# Reading a minibinder's interface, side chain by side chain

Our target is an unannotated protein from an Actinomycetes bacterium, possibly just one domain of it.

Target sequence: MGVDRSMSESEDIIDFRMVELIDVNVPLPSQYAVVQLSELESPFRIVSVPIGLAEGAAVALARENDIGVRPTTHELFSDVLERLNVDVIALRITALVEGTFQAELDLMSPKGREILACRPSDGFILCLRQSVPAPILVNAAILESENPNLEN

Starting binder sequence: RPPLREYAALYAQYFGSAGLSEEEMERLIEAIVDRIERFNGEPFSPEEKEELRSFLREKMRAKRQQ

Structure prediction before any mutation:
Amino acid sequence: MGVDRSMSESEDIIDFRMVELIDVNVPLPSQYAVVQLSELESPFRIVSVPIGLAEGAAVALARENDIGVRPTTHELFSDVLERLNVDVIALRITALVEGTFQAELDLMSPKGREILACRPSDGFILCLRQSVPAPILVNAAILESENPNLEN
Amino acid sequence: RPPLREYAALYAQYFGSAGLSEEEMERLIEAIVDRIERFNGEPFSPEEKEELRSFLREKMRAKRQQ
Repeated sequence: MGVDRSMSESEDIIDFRMVELIDVNVPLPSQYAVVQLSELESPFRIVSVPIGLAEGAAVALARENDIGVRPTTHELFSDVLERLNVDVIALRITALVEGTFQAELDLMSPKGREILACRPSDGFILCLRQSVPAPILVNAAILESENPNLEN
Repeated sequence: RPPLREYAALYAQYFGSAGLSEEEMERLIEAIVDRIERFNGEPFSPEEKEELRSFLREKMRAKRQQ
């Protein structure tokens, strides 16, 4: 018996909420795009994640499953992961620190599980571009702080 | 052996709200099982595969139904 990592995670457990990427907006002439994520379950809170302008365009193309004449870096990266049997299990948005969203890719391969820090933009694109799109999760604390009008 | 049910539960929760037809759901379940098998370190037995399919199917159908 005993406490292993799967059972006794009573300390420092982040409550993650599953979200759907529902929109990406590139408001010209702005220097950034905005990704909107919505909780899949009640209370259906929303968080807006600013990302780079070019990355916003890449997210938009990924949502349409649009493949250009020449693969972009993200398309190539996704293809490399697939060919090397590396699966994106999930993207987790773990923290919002001084206006910057922190994210991690949760990866699985035959050699084991890896968790890598990443930009949210890269994570969004890789999740969307994978043949079975990977789930996106957000720390509930972020959802609470970004949705104060829903306080109960 | 990794806790494969937890891994599968993420996918079932994520896709269970997508309003998939039965045919679409079955195709997705097969794709998910194939991906999980690639990372298991050894092939699933037919019984293990069917257990995983049934788990995914049950979870995804439960999400569609109120």

Nothing here is measured: the structures are computed, and each mutation's effect is inferred from how a prediction model scores the interface.

## Around the target's Asp87 and Ile89

Trial 1 is R35Q+F39Y, and by the score it is inferior to the starting design. Originally, the binder's Arg35, on helix 2, forms a salt bridge with the target's Asp87 and hydrogen bonds to Gln130 and the backbone of Val88 and Val132. The binder's Phe39 rests against the target's Asp87, Met108 and Ser109. The variant cannot be placed reliably, so we cannot tell whether the lost charge or the added hydroxyl is responsible.

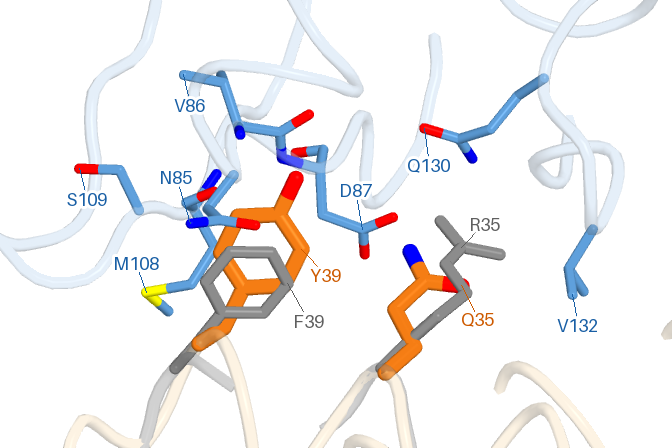
R35Q+F39Y, overlaid on the earlier pose near the target's Asp87, Met108 and Val132, with old side chains gray, new ones orange and target residues blue. The close-ups each come from a single predicted structure, whose polar contacts are dashed; the text follows the consensus of the predictions, so the two can differ.

Trial 2, Y7I, is superior by the score and becomes the best design so far. On helix 1, the binder's Tyr7 touched the target's Ile89; isoleucine reaches both Ile89 and Met108. A compact, branched hydrocarbon probably fits these two greasy side chains better than a large ring does. The binder's Arg38 also gains a hydrogen bond to the backbone of the target's Glu82.

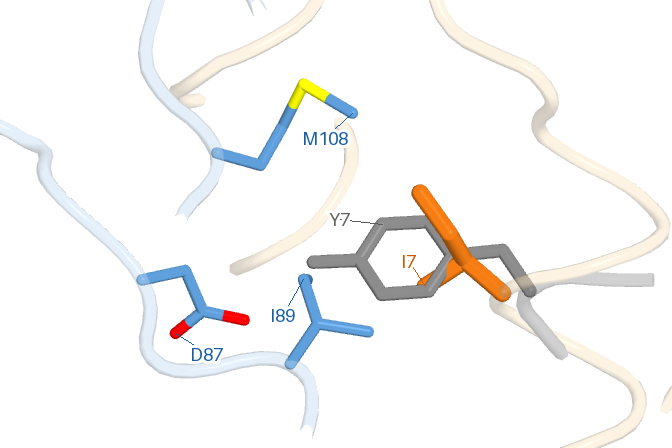
Y7I beside the target's Asp87, Ile89 and Met108.

Trial 3 takes R35Q alone, and the score finds it far inferior. In the best design so far, the binder's Arg35 bridges two target acids, Glu82 and Asp87, and hydrogen bonds to Gln130 and Ser131. With glutamine, no dependable pose emerges. Glutamine can still donate hydrogen bonds, but it is shorter and neutral, so this site appears to need arginine's reach and charge.

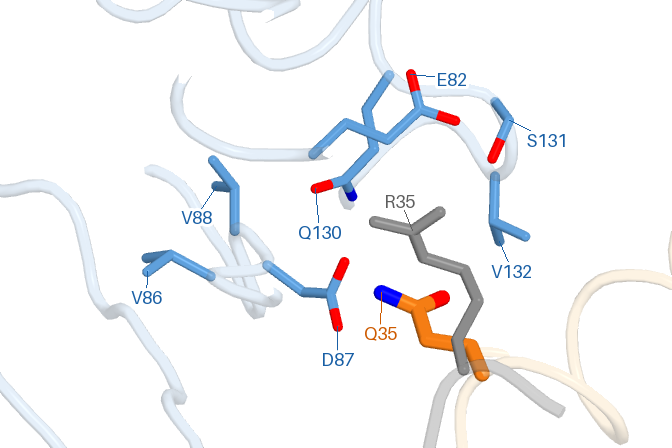
R35Q among the target's Glu82, Asp87, Gln130 and Ser131.

In trial 4, Y11K+F39I proves far superior by the score, and we keep both mutations. The binder's Tyr11 hydrogen bonded to the target's Asp87 and touched Val132; lysine makes a salt bridge with Asp87 and a hydrogen bond to the backbone of Val88. The binder's Ile39 retains phenylalanine's contacts with the target's Asp87, Met108 and Ser109, giving up Ile89. Nearby, the binder's Arg35 leaves the target's Gln130 and lies closer against Asp87. The added charge pairing may help, as may the smaller side chain, but we cannot divide the credit.

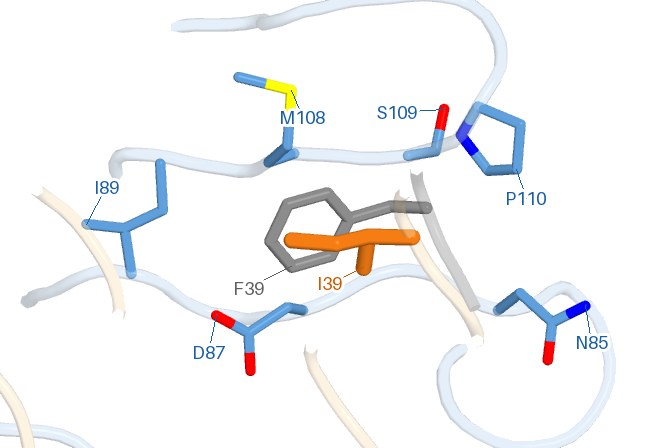
F39I next to the target's Asp87, Ile89, Met108 and Ser109.

## The target's Met18, Leu40 and Pro135, and the flanking acids

Trial 5, Y14L+R38K, comes out far inferior by the score, with no trustworthy pose. The binder's Tyr14 had nestled among the target's Met18, Leu40 and Pro135, while its Arg38 paired with the target's Glu82 and touched Asn85. Leucine lacks the broad ring, and lysine offers fewer hydrogen bonds than arginine. Either loss could matter.

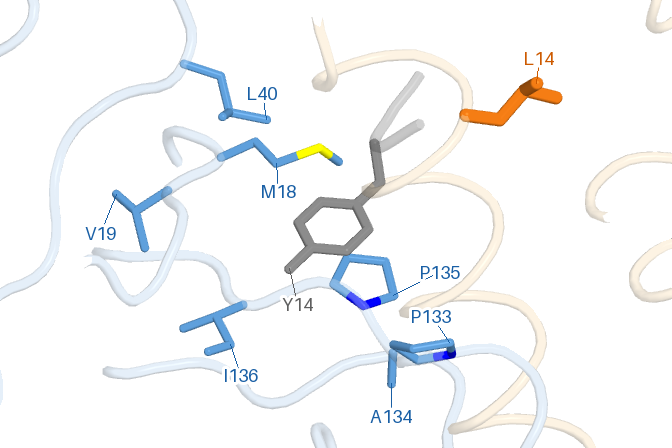
Y14L, overlaid on the earlier pose, with the target's Met18, Leu40 and Pro135.

Trial 6 combines L10I+Q13V+R38K, and the result is far inferior by the score. The binder's residue 10 only grazes the target before and after, and Val13 touches the target's Met18 as glutamine did. The binder's Lys38 keeps the contact with the target's Asn85 but loses the salt bridge to Glu82. Elsewhere a few contacts appear, while the binder's Phe15 parts from the target's Val132. The lost bridge is a plausible cause, although two new beta-branched residues could also strain helix 1.

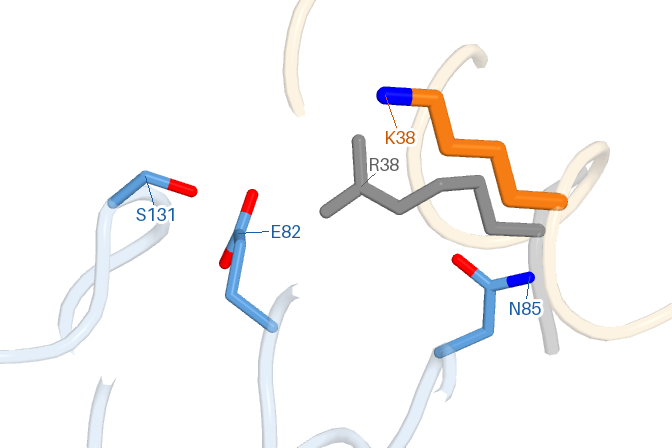
R38K near the target's Glu82, Asn85 and Ser131.

With trial 7, I7T+K11M+F15Y, we get a design far inferior by the score and too uncertain to place. Threonine puts a hydroxyl where the binder's Ile7 met the target's Ile89 and Met108. Methionine cannot make the polar bonds from the binder's Lys11 to the target's Asp87 and Val88. Tyrosine adds a hydroxyl to the binder's Phe15, which lay against the target's Val132 and Pro133. Their separate effects remain unknown.

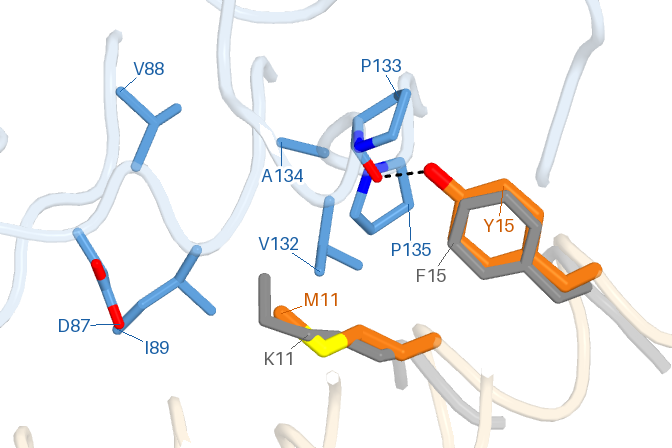
F15Y and K11M by the target's Asp87, Val88, Val132 and Pro133.

Trial 8 is Q13L+K63H, far inferior by the score. The binder's Gln13 had touched the target's Met18, and its Lys63, on helix 3, had formed a salt bridge with the target's Glu41. Now the binder adopts a different pose, and neither new residue holds a consistent contact. Histidine is shorter and mostly uncharged, so a lost tether to that acid may contribute.

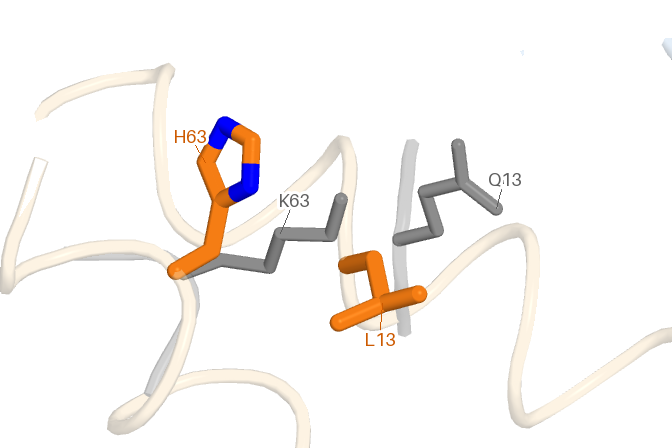
Q13L+K63H, with the old binder overlaid on the new pose and no target residue near enough to draw.

Trial 9, Y14F+S17A+R35Q, also scores as far inferior, and its pose is unresolved. The binder loses the hydroxyls of Tyr14, beside the target's Met18, Leu40 and Pro135, and of Ser17, which only brushed the target's Leu40. It also loses the charge that paired its Arg35 with the target's Glu82 and Asp87. Since R35Q was so costly alone, we learn little about the other two mutations.

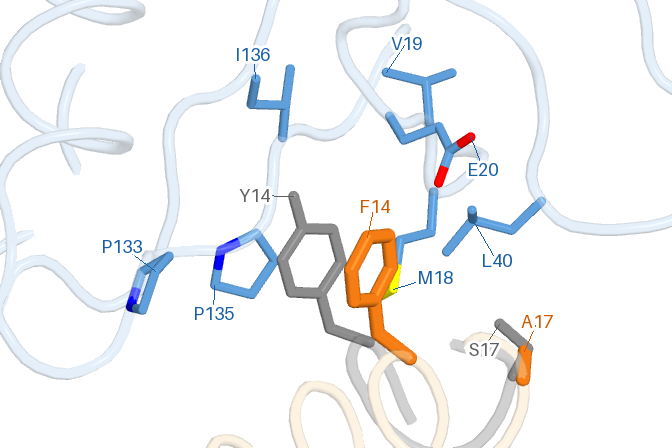
Y14F and S17A, overlaid on the earlier pose, near the target's Met18, Val19 and Leu40.

For trial 10, P3E+S17L+E37A, the score is superior, and all three mutations carry forward. The binder's Leu17 lies against the target's Leu40 and Glu41, where serine hardly reached. Its Glu3 touches the target's Met108 as proline did, and its residue 37 makes no lasting contact in either form. The binder's Tyr14 also gains a hydrogen bond to the backbone of the target's Val19. Leucine's added hydrophobic contact is the most visible explanation, though it is not tested alone.

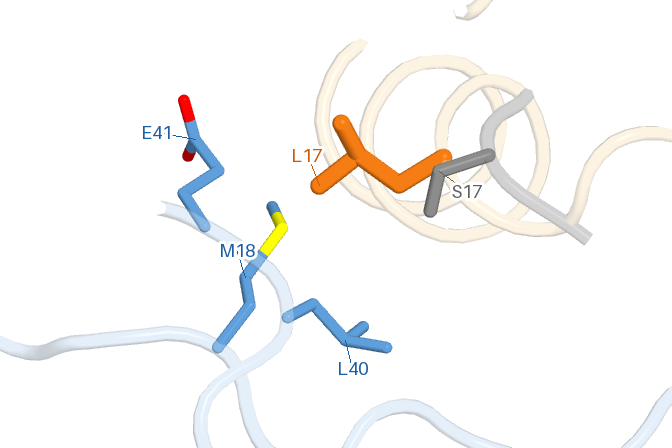
S17L beside the target's Met18, Leu40 and Glu41.

## The target's Val132 loop and the rim of the site

Trial 11, K11Y+R35E, is far inferior by the score and yields no reliable pose. The binder's Lys11 and Arg35 both paired with the target's Asp87, and that arginine also reached the target's Glu82. One positive charge is now gone and the other reversed. Glutamate facing two acids should be repelled, which fits the earlier loss with glutamine.

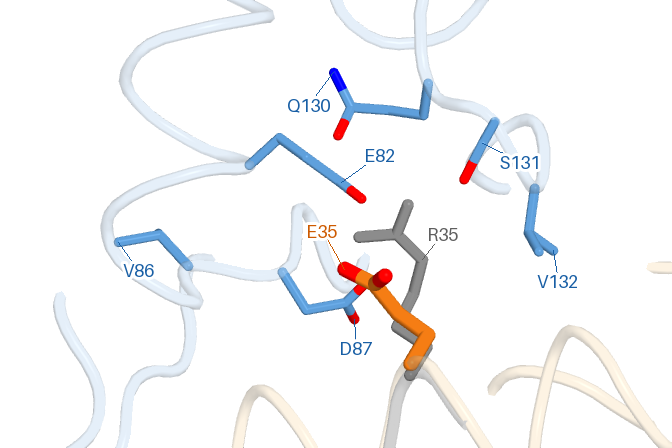
R35E, overlaid on the earlier pose, among the target's Glu82, Asp87 and Val132.

In trial 12, I7L+F15R+K63N gives a far inferior score, and the model cannot settle on a placement. Leucine reshapes the binder's side chain facing the target's Ile89 and Met108. Arginine brings a charge to the target's nonpolar Val132 and Pro133, and asparagine removes the one that paired with its Glu41. Any of these could be costly.

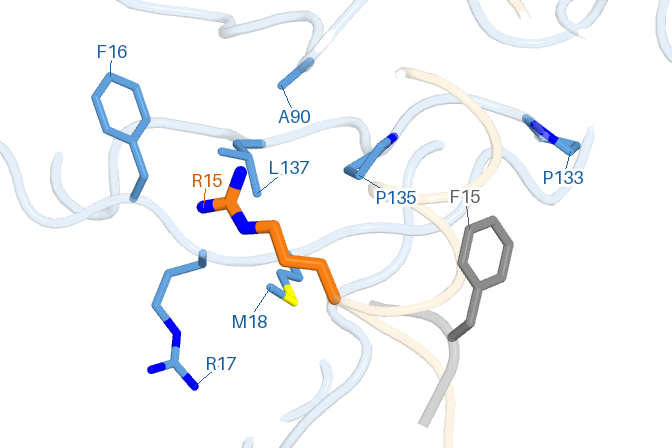
F15R, overlaid on the earlier pose, near the target's Met18, Pro133 and Pro135.

Trial 13 pairs L28F+K63P and is inferior by the score. On helix 2, the binder's residue 28 trades contact with the target's Val132 for Pro133. Proline ends the salt bridge to the target's Glu41 and may distort helix 3. The binder's Leu10 gains contact with the target's Met18, while its Arg38 loses the bond to the backbone of the target's Glu82. This drop is milder than in the other trials that replace the binder's Lys63, so that bridge alone probably does not explain them.

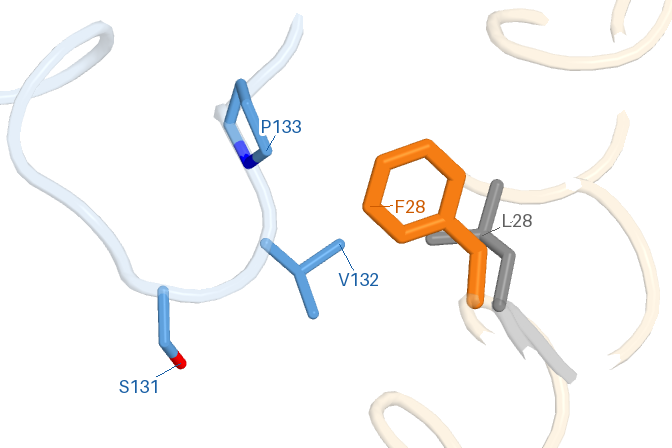
L28F by the target's Ser131, Val132 and Pro133.

Trial 14, A18L+L28M, is superior by the score and takes over as the best design so far. The binder's Ala18 had no persistent contact, whereas leucine reaches the target's Glu20 and Leu40. The binder's Met28 only skims the target's Val132, which Leu28 had pressed against. This suggests that the gain comes from covering more of the target's Leu40, though the mutations are not separated.

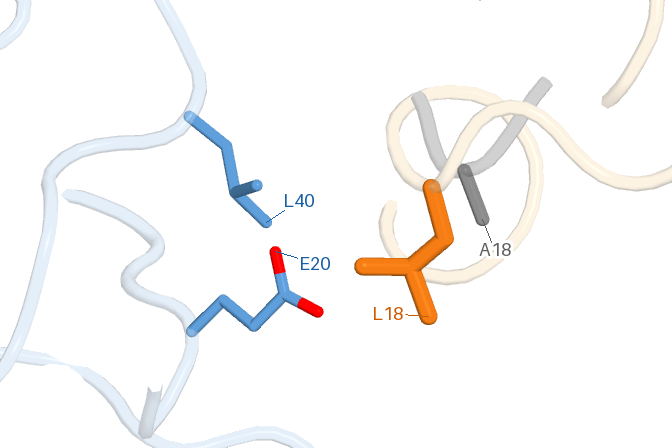
A18L next to the target's Glu20 and Leu40.

Trial 15 brings E3Y+L17V+A31V, which is far inferior by the score. The binder's Tyr3 extends its contact from the target's Met108 to Ser109 and Pro110, and its Val31 meets the target's Val132 more firmly than alanine did. But the binder's shorter Val17 loses the target's Leu40 and scarcely reaches Glu41. The pose shifts, and the binder's Tyr14 leaves the target's Met18, Val19 and Leu40 for Ile89 and Ala90. The new contacts apparently fail to repay that displacement.

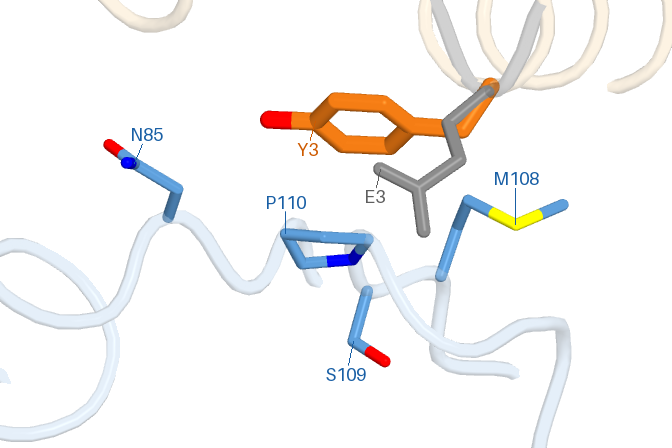
E3Y near the target's Met108, Ser109 and Pro110, with the old binder overlaid on the new pose.

Trial 16, K11Y+F15Y, is about level by the score, so we keep the best design so far. The binder's Tyr11 loses the salt bridge to the target's Asp87 but keeps the Val88 backbone bond, adds a hydrogen bond to Gln130, and touches Ile89, Val132, Ala134 and Pro135. The binder's Tyr15 stays against the target's Val132 and hydrogen bonds to the backbone of Pro133. Meanwhile, the binder's Arg38 picks up the target's Asp87. These gains seem to offset the losses, so lysine is not indispensable here.

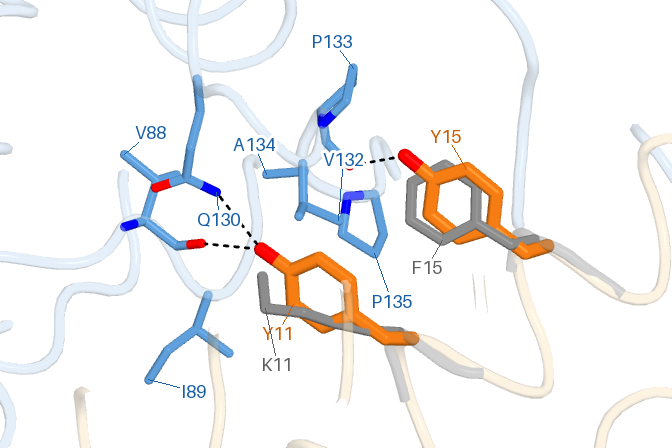
K11Y+F15Y among the target's Val88, Gln130, Val132 and Pro133.

## The interface as a whole

The best design overall comes from trial 14 and carries P3E+Y7I+Y11K+S17L+A18L+L28M+E37A+F39I. It is far superior to the start by the score, and its interface is predicted with confidence.

Final binder sequence: RPELREIAALKAQYFGLLGLSEEEMERMIEAIVDRIARINGEPFSPEEKEELRSFLREKMRAKRQQ

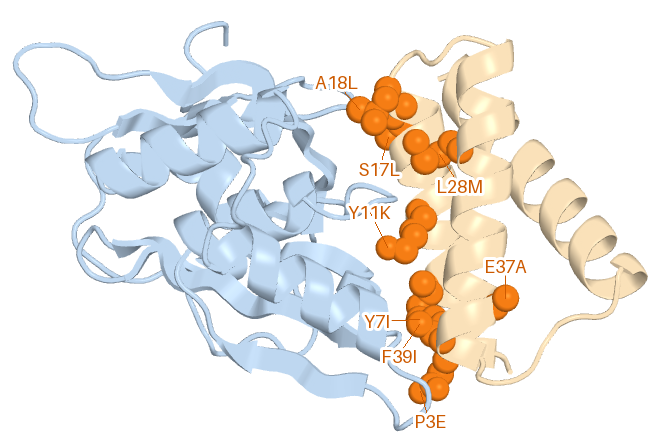
The final complex, with the target pale blue, the binder pale orange and side chains that differ from the start as orange spheres.

So what does this target want? The predictions most clearly favor arginine at binder position 35, facing the target's Glu82 and Asp87, and isoleucine over tyrosine at position 7, against the target's Ile89 and Met108.

The other preferences come from combined mutations and are less certain. The predictions favor keeping the binder's Arg38 by the target's Glu82, Lys63 by its Glu41, and Tyr14 among its Met18, Leu40 and Pro135. They favor leucines at binder positions 17 and 18 to cover the target's Leu40, and isoleucine at 39 beside its Met108. Binder positions 11 and 15 accept lysine with phenylalanine, or two tyrosines.

The predictions argue against a neutral or acidic replacement for the binder's Arg35, and more tentatively against polar or charged substitutes at positions 7 and 15 that give up hydrophobic packing. They also suggest avoiding extra bulk at the rim if it draws the binder's Tyr14 out of place.